The starting design is a nanobody that sits against a helical face of its target, an HD domain-containing protein from Bacteroidales.

Target sequence: MTRQDYEAYLERYAEKIEIIRQQAHELHQSVNQIYGDGLPYGYHLDMVVQGVCDYGHLVCAKEDDVLPLFFGSYYHDSIEDARLTYNDVMHVARNLLTEEQALMATEIVYALTNDKGRTRAERAGEKYYAGIRETPYAPFVKLCDRLANTTYSCSAMDSDNTRMKEVYKQEMGHFLQSINAKSDDVRLAVPHEVVLKIAECVIGDIEREERDGTAWWLE

Starting design: QVQLVESGGGLVQPGGSLRLSCAASGFTFSESAMTWVRQAPGKGPEWIATIYKSGNAFYDDSTKGRFTISRDNAKNTLYLQMTSLKPEDTALYYCAKIRYYILFGSESGIQYRGPGTQVTVSS

The two are predicted to dock like this:
């Protein structure tokens, strides 16, 4: 959708989005989850959603998908890190959203949960990424999660953040291939504008990498 | 023409109180989400509180319990009542009309903002 239409929908739903934000912040606070150097986990959630605010117009297909997109983004770690089940997320979503919207939001959260029935016998990570590629908006939310983490790593000067920055750089090609549904469905898109924003942080000399052909995913 | 004009800032001792006002004109104040943001020198913008047209208010945890946002739609005025002020509260305080809330100094959610009023907390 257009940037202008998207911002009008954000304004229309702003109070409900704030309710979702407050609930997600309280959930992760209730389990004492920390991000980085002692920040509340809500800091990470806000960074992810800033990407959704800035770039969501590139993937959002219709007005009714705005609330599920924001709910899925705020709740994306609620099963993995805050001890909710699929049914718990669905119950919370129904209080704020229509039945269809609640299902879409819960499917986004579930797709972004790394413990989906994985065993030693399964190919670790492929079932996870296949779920992401099949779920509308999940590739985009995962991309915004990576943007948030790389932005944080680039702003910090300690050795762990410097090491994580290099890890993200080395992973970037495989990561983008893993979340790319290769679909014409805009809701499964991995917007290149977001990829370039991540690159500003993890690649020190974008012009040299492009010239040398070492970062094929910059194109 | 849209205008937002803050007032009520000044020098205050730790533990003191101030009431900030924001006079609004040029838009339908009663239908607008209104917010307070502060910015200390060398720091990014810090969200304080938002009040929606419903009258529901939401606060950042750092000021919850000490600061109260309110609105008077008949006077087109937004307020921030501050109590138990600390040196850490020293900043430029400004009001904004928003479409959605502000994250990490993002201007994308701000439609209009005022020039701000200085609050200085020192002994």
């Amino acid at each position: 959708m257009t940037r202008q239409d998207y911002e009008a929908y954000l304004e229309r739903y702003a109070e409900k989005i704030e309710i979702i934000r407050q609930q997600a912040h309280e959930l992760h606070q209730s389990v004492n989850q920390i991000y980085g150097d002692g920040l509340p986990y809500g800091y990470h959630l806000d960074m992810v959603v800033q990407g959704v605010c800035d770039y969501g117009h590139l993937v959002c297909a219709k007005e009714d998908d705005v609330l599920p997109l924001f709910f899925g983004s705020y709740y994306h770690d609620s099963i993995e890190d805050a001890r909710l089940t699929y049914n718990d997320v669905m119950h919370v979503a129904r209080n704020l959203l229509t039945e269809e919207q609640a299902l879409m939001a819960t499917e986004i959260v579930y797709a972004l949960t790394n413990d989906k029935g994985r065993t030693r016998a399964e190919r670790a990570g492929e079932k996870y990424y296949a779920g992401i590629r099949e779920t509308p908006y999940a590739p985009f939310v995962k991309l915004c999660d990576r943007l948030a983490n790389t932005t944080y790593s680039c702003s910090a000067m300690d050795s762990d953040n410097t090491r994580m920055k290099e890890v993200y750089k080395q992973e970037m090609g495989h990561f983008l291939q893993s979340i790319n549904a290769k679909s014409d469905d805009v809701r499964l898109a991995v917007p290149h504008e977001v990829v370039l924003k991540i690159a500003e942080c993890v690649i020190g000399d974008i012009e040299r990498e492009e010239r040398d052909g070492t970062a094929w995913w910059l194109e | 023409q849209v205008q937002l004009v803050e007032s009520g800032g000044g020098l205050v001792q730790p533990g003191g109180s101030l009431r900030l006002s924001c006079a609004a004109s040029g838009f339908t104040f009663s239908e607008s989400a209104m917010t307070w943001v502060r910015q200390a020198p060398g720091k990014g913008p810090e969200w304080i509180a938002t009040i929606y047209k419903s009258g529901n208010a939401f606060y950042d945890d750092s000021t919850k319990g000490r600061f109260t946002i309110s609105r008077d739609n008949a006077k087109n005025t937004l307020y921030l009542q501050m109590t138990s002020l600390k040196p850490e509260d020293t900043a430029l305080y400004y009001c904004a009309k928003i479409r959605y809330y502000i994250l990490f100094g993002s201007e994308s959610g701000i439609q209009y903002r005022g020039p701000g009023t200085q609050v200085t907390v020192s002994s």

Numbering runs sequentially along each chain, not by an antibody scheme. In the binder's CDR2 loop, Tyr52, Ser54, Asn56 and Phe58 meet the target between Ala14 and Gln22. In CDR3, Lys97 and Arg99 form salt bridges with target Glu11 and Glu7, while the binder's Tyr100, Tyr101, Leu103 and Phe104 lie against the helices. All structures and binding changes here are computed, not measured in the lab.

## Mutant 1

Problem: Binder Tyr52 rests on target Ala14, Glu15 and Glu18. Identify the impact of tyrosine 52 to leucine on predicted binding strength.

Solution: Predicted binding strength decreases sharply. Leucine only grazes target Ala14, the binder shifts, and its Phe58 leaves target Ile19 and Gln22. A flat ring probably helps seat CDR2.

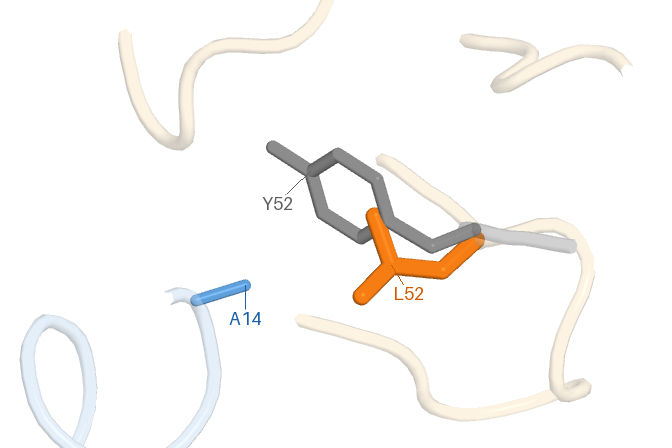
Tyrosine 52 (gray) to leucine (orange) near target Ala14 (blue), with the old binder laid onto the new pose. The close-ups each come from a single predicted structure, whose polar contacts are dashed; the discussion ignores those that don't recur across predictions.

## Mutant 2

Problem: Binder Tyr100 touches target Leu10 and Cys53. Does tyrosine 100 to threonine improve predicted binding, or is it a liability?

Solution: It's a predicted liability. Threonine just brushes target Glu7, Leu10 and Glu11, and seems too short to replace the ring.

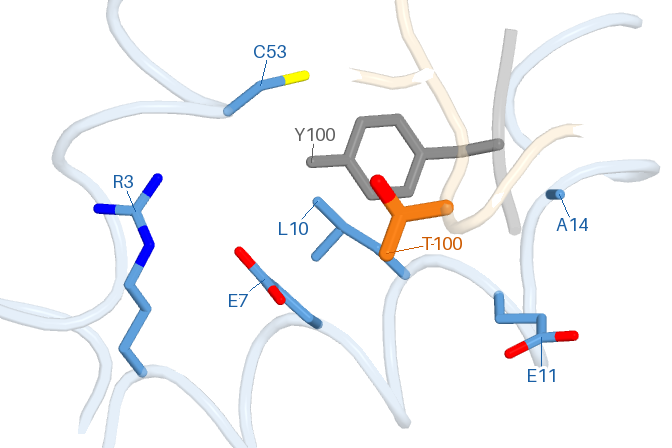
Tyrosine 100 to threonine, with target Glu7, Leu10, Glu11 and Cys53.

## Mutant 3

Problem: Binder Tyr101 lies against target Ile17 and Arg21 and hydrogen-bonds to Tyr74. Would tyrosine 101 to aspartate strengthen the modelled grip?

Solution: No, it weakens the modelled grip. Aspartate loses those contacts and sits against target Glu18, where the two negative charges likely repel.

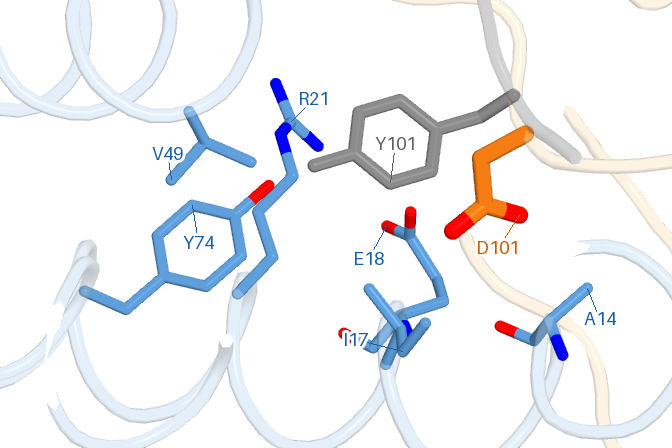
Tyrosine 101 to aspartate, with target Ile17, Glu18, Arg21 and Tyr74.

## Mutant 4

Problem: Does tyrosine 100 to glutamate, replacing the ring on target Leu10 and Cys53, make the modelled binder stickier?

Solution: No, it is predicted to be much less sticky. Glutamate gives up that packing and lands near target Glu7, probably adding charge repulsion to the loss.

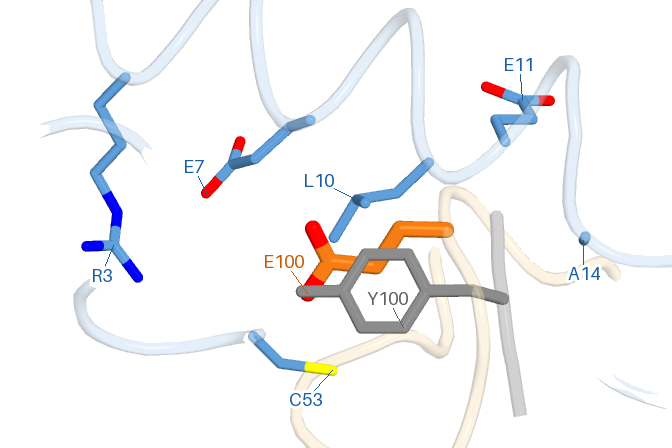
Tyrosine 100 to glutamate, with target Glu7, Leu10 and Cys53.

## Mutant 5

Problem: Tyrosine 101 to phenylalanine removes the hydroxyl from the binder residue that hydrogen-bonds to target Tyr74. Should it go into the affinity-maturation round?

Solution: Optional; predicted binding seems unaffected, and the starting design stays. Phenylalanine nestles among target Ala14, Ile17, Cys53 and Phe70, while binder Tyr100 leaves Cys53. Nonpolar packing may offset the lost hydrogen bond.

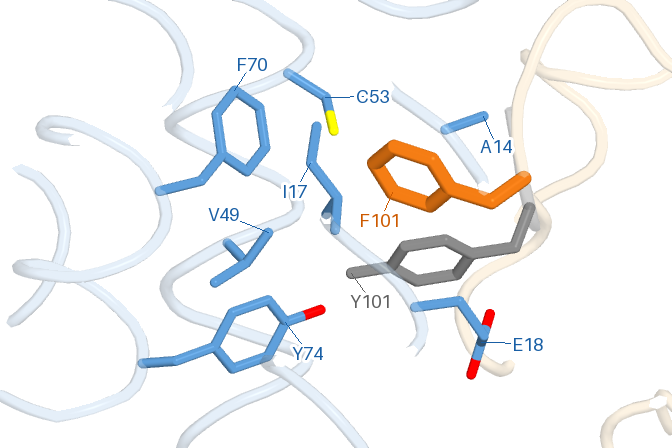
Tyrosine 101 to phenylalanine, with target Ala14, Ile17, Cys53, Phe70 and Tyr74.

## Mutant 6

Problem: Binder Leu103 contacts target Asp46, Val49 and Gln50. Which direction does predicted affinity move with leucine 103 to proline?

Solution: Upward, by prediction, making this the best design so far. Proline keeps only the contact with target Gln50, so contacts do not explain the gain. Its restricted backbone may steady CDR3.

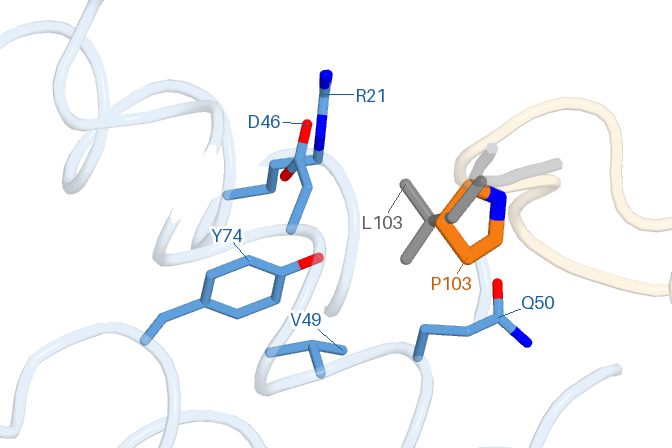
Leucine 103 to proline, with target Asp46, Val49 and Gln50.

## Mutant 7

Problem: Binder Tyr52 covers target Ala14, Glu15 and Glu18, while binder Tyr59 skims target Gln22. Identify the predicted impact of tyrosine 52 to phenylalanine plus tyrosine 59 to asparagine.

Solution: Computed binding strength is essentially unaffected, and neither mutation is kept. Both new residues preserve the old contacts, suggesting that the hydroxyl at 52 is dispensable.

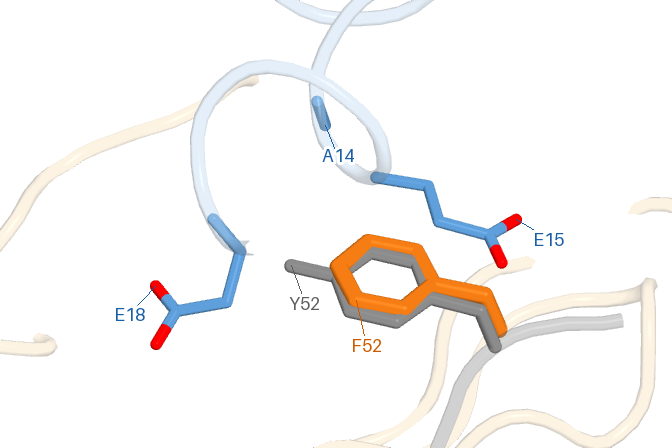
Tyrosine 52 to phenylalanine, with target Ala14, Glu15 and Glu18.

## Mutant 8

Problem: Binder Thr28, in CDR1, has no lasting target contact. Does threonine 28 to serine improve predicted binding, or is it a liability?

Solution: Neither; it's predicted to be neutral and is not kept. Serine makes no lasting contact either, which probably explains the result.

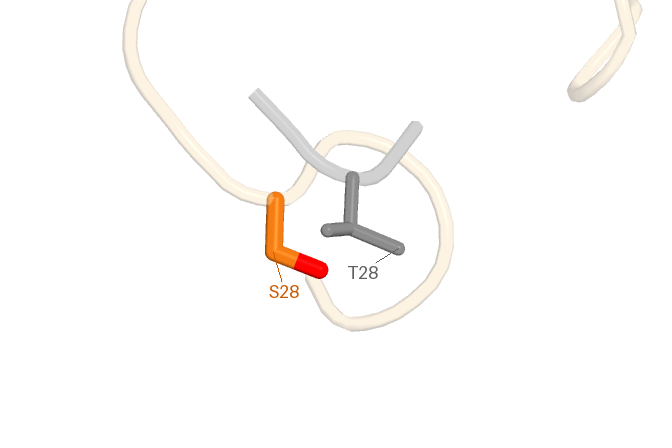
Threonine 28 to serine, with no target residue close enough to draw.

## Mutant 9

Problem: In the best design so far, Tyr100 touches target Glu7, Leu10 and Cys53. Would tyrosine 100 to leucine strengthen the modelled grip?

Solution: No, the modelled grip weakens. Leucine reaches target Leu10, Ala14, Ile17 and Phe70, so lack of contact is no explanation. Taken with threonine and glutamate, it suggests that this site prefers tyrosine's long, flat, polar-tipped shape.

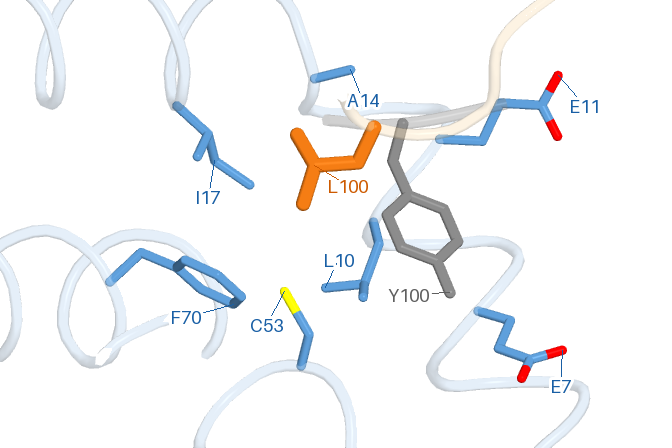
Tyrosine 100 to leucine, with target Leu10, Ala14, Ile17 and Phe70.

## Mutant 10

Problem: With Pro103 in place, binder Tyr52 still rests on target Ala14, Glu15 and Glu18. Does tyrosine 52 to leucine make this modelled binder stickier?

Solution: No, it is predicted to be far less sticky. The binder adopts a different pose, with leucine against target Glu11. The ring again appears to position CDR2.

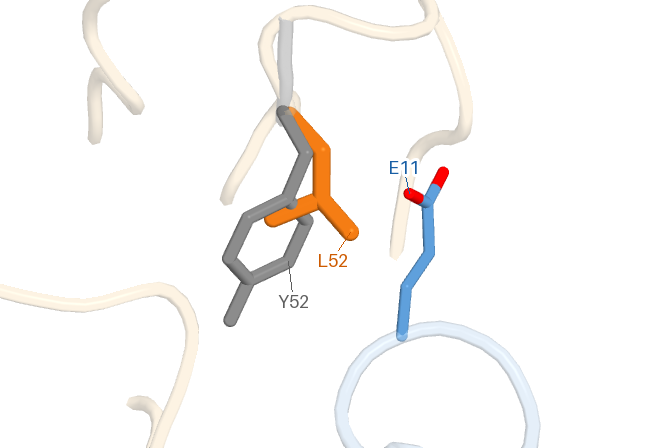
Tyrosine 52 to leucine near target Glu11, with the old binder laid onto the new pose.

## Mutant 11

Problem: Binder Ser54 hydrogen-bonds to target Glu15, and binder Phe58 lies across target Glu18, Ile19 and Gln22. Should serine 54 to tyrosine with phenylalanine 58 to glutamine go into the affinity-maturation round?

Solution: No; the pair seems to undermine predicted binding severely. The binder cannot be placed reliably. Crowding at 54 or lost aromatic packing at 58 could be responsible, but the two cannot be separated.

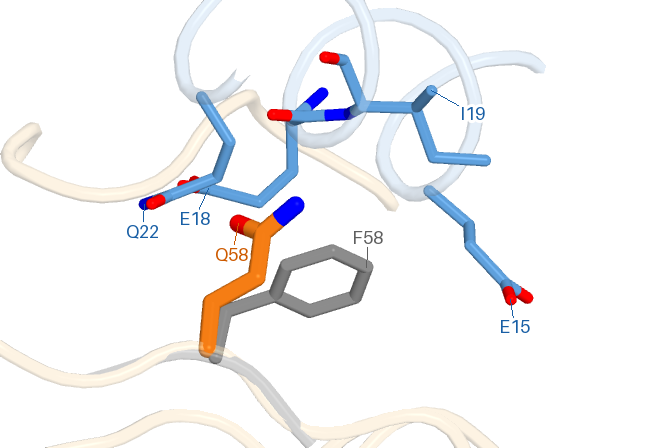
Phenylalanine 58 to glutamine, with the mutant laid onto the earlier pose beside target Glu15, Glu18, Ile19 and Gln22.

## Mutant 12

Problem: Binder Tyr52 touches target Ala14 and the acidic Glu15 and Glu18. Which direction does predicted affinity move with tyrosine 52 to lysine?

Solution: Steeply downward, by prediction, and no trustworthy pose emerges. A positive charge might suit the glutamates, but a flexible chain apparently cannot stand in for the ring.

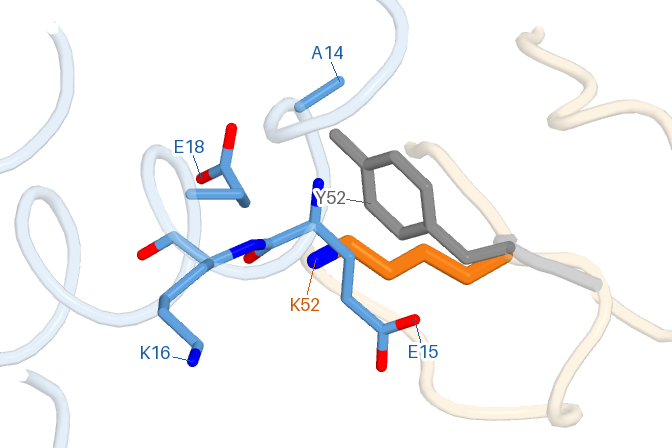
Tyrosine 52 to lysine, with the mutant laid onto the earlier pose beside target Ala14, Glu15 and Glu18.

## Mutant 13

Problem: Binder Ile102 and Gly105 make no consistent target contact. Identify the predicted impact of isoleucine 102 to phenylalanine plus glycine 105 to proline.

Solution: Predicted binding strength increases, and both join the best design so far. Phe102 grazes target Cys53, while Pro105 has no steady partner. Binder Tyr100 trades target Cys53 for Glu11 and a hydrogen bond to Arg3. Binder Phe58 gains target Glu15, and binder Arg99 lets go of target Glu7 and Glu11. The loop may settle more favorably, though neither mutation can be credited alone.

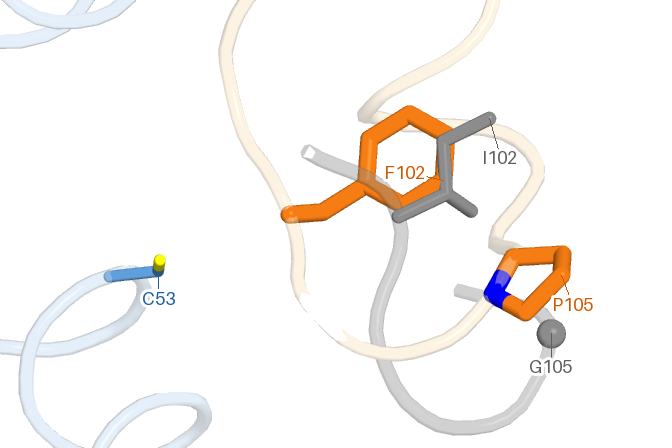
Isoleucine 102 to phenylalanine and glycine 105 to proline, with target Cys53.

## Mutant 14

Problem: Binder Tyr52 sits on target Ala14, Glu15 and Glu18, and binder Ser54 hydrogen-bonds to that Glu15. Does tyrosine 52 to isoleucine with serine 54 to asparagine improve predicted binding, or is it a liability?

Solution: It's a major predicted liability, leaving no dependable pose. Losing the ring would fit the other results at 52, but asparagine may contribute too.

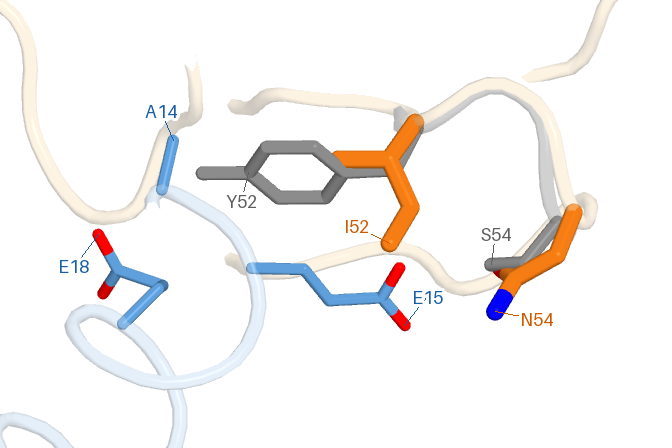
Tyrosine 52 to isoleucine and serine 54 to asparagine, laid onto the earlier pose beside target Ala14, Glu15 and Glu18.

## Mutant 15

Problem: Binder Phe104 leans on target Tyr43, Asp46, Met47 and Gln50. Would phenylalanine 104 to proline strengthen the modelled grip?

Solution: Yes, it strengthens predicted binding and gives the best design so far. Proline touches target Arg21 instead, and binder Tyr100 loses its hydrogen bond to target Arg3. These contacts hardly explain the gain; a stiffer loop might.

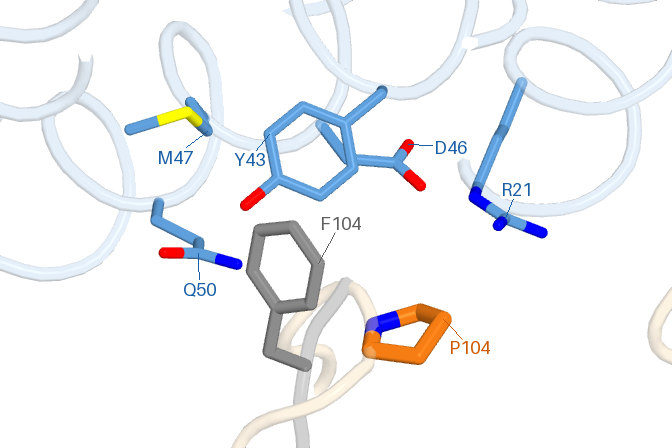
Phenylalanine 104 to proline, with target Arg21, Tyr43, Asp46, Met47 and Gln50.

## Mutant 16

Problem: Binder Tyr101 now lies among target Leu10, Ala14, Ile17, Glu18, Cys53, Phe70 and Tyr74, hydrogen-bonding to Tyr74 and, backbone to backbone, to Leu10. Does tyrosine 101 to arginine make the modelled binder stickier?

Solution: No, it is predicted to be much less sticky. Arginine forms a salt bridge with target Glu18 but approaches the target's positive Arg21, and binder Tyr100 and Phe102 lose contacts too. The bridge probably cannot repay the loss of packing in a largely nonpolar pocket.

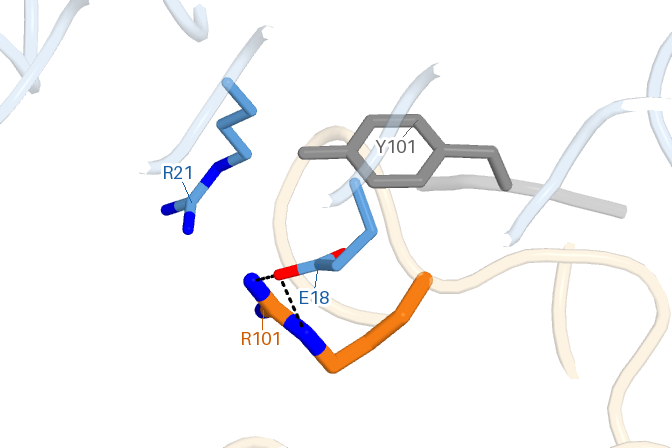
Tyrosine 101 to arginine near target Glu18 and Arg21, with the old binder laid onto the new pose.

## What this target wants

The best design overall combines isoleucine 102 to phenylalanine with leucine 103, phenylalanine 104 and glycine 105 each to proline. It is predicted to bind far better than the start, with a confidently modelled interface.

Final design: QVQLVESGGGLVQPGGSLRLSCAASGFTFSESAMTWVRQAPGKGPEWIATIYKSGNAFYDDSTKGRFTISRDNAKNTLYLQMTSLKPEDTALYYCAKIRYYFPPPSESGIQYRGPGTQVTVSS

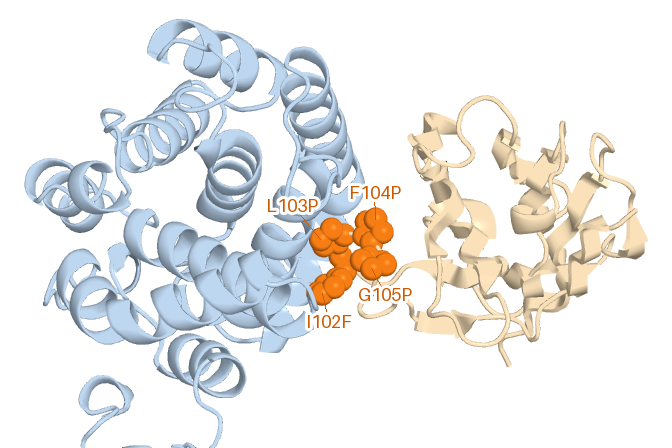
The final complex, with the target pale blue, the binder pale orange and side chains that differ from the start as orange spheres.

The predictions favor aromatic anchors at binder positions 52, 100 and 101. Position 52 needs a ring over target Ala14, Glu15 and Glu18, and position 101 needs one in the pocket by target Ile17, Phe70 and Tyr74. Phenylalanine appears acceptable at both. At 100, against target Glu7, Leu10 and Glu11, tyrosine beats every replacement tried. Binder Ser54 and Asn56 hydrogen-bond to target Glu15, with binder Phe58 packed alongside. These look worth keeping, although none is tested alone.

The predictions also favor Phe102 followed by prolines at 103 to 105, perhaps because loop shape matters more there than extensive contact. They argue against aliphatic or charged replacements for the anchor rings, including acids placed beside the target's glutamates and bases that merely look complementary to them.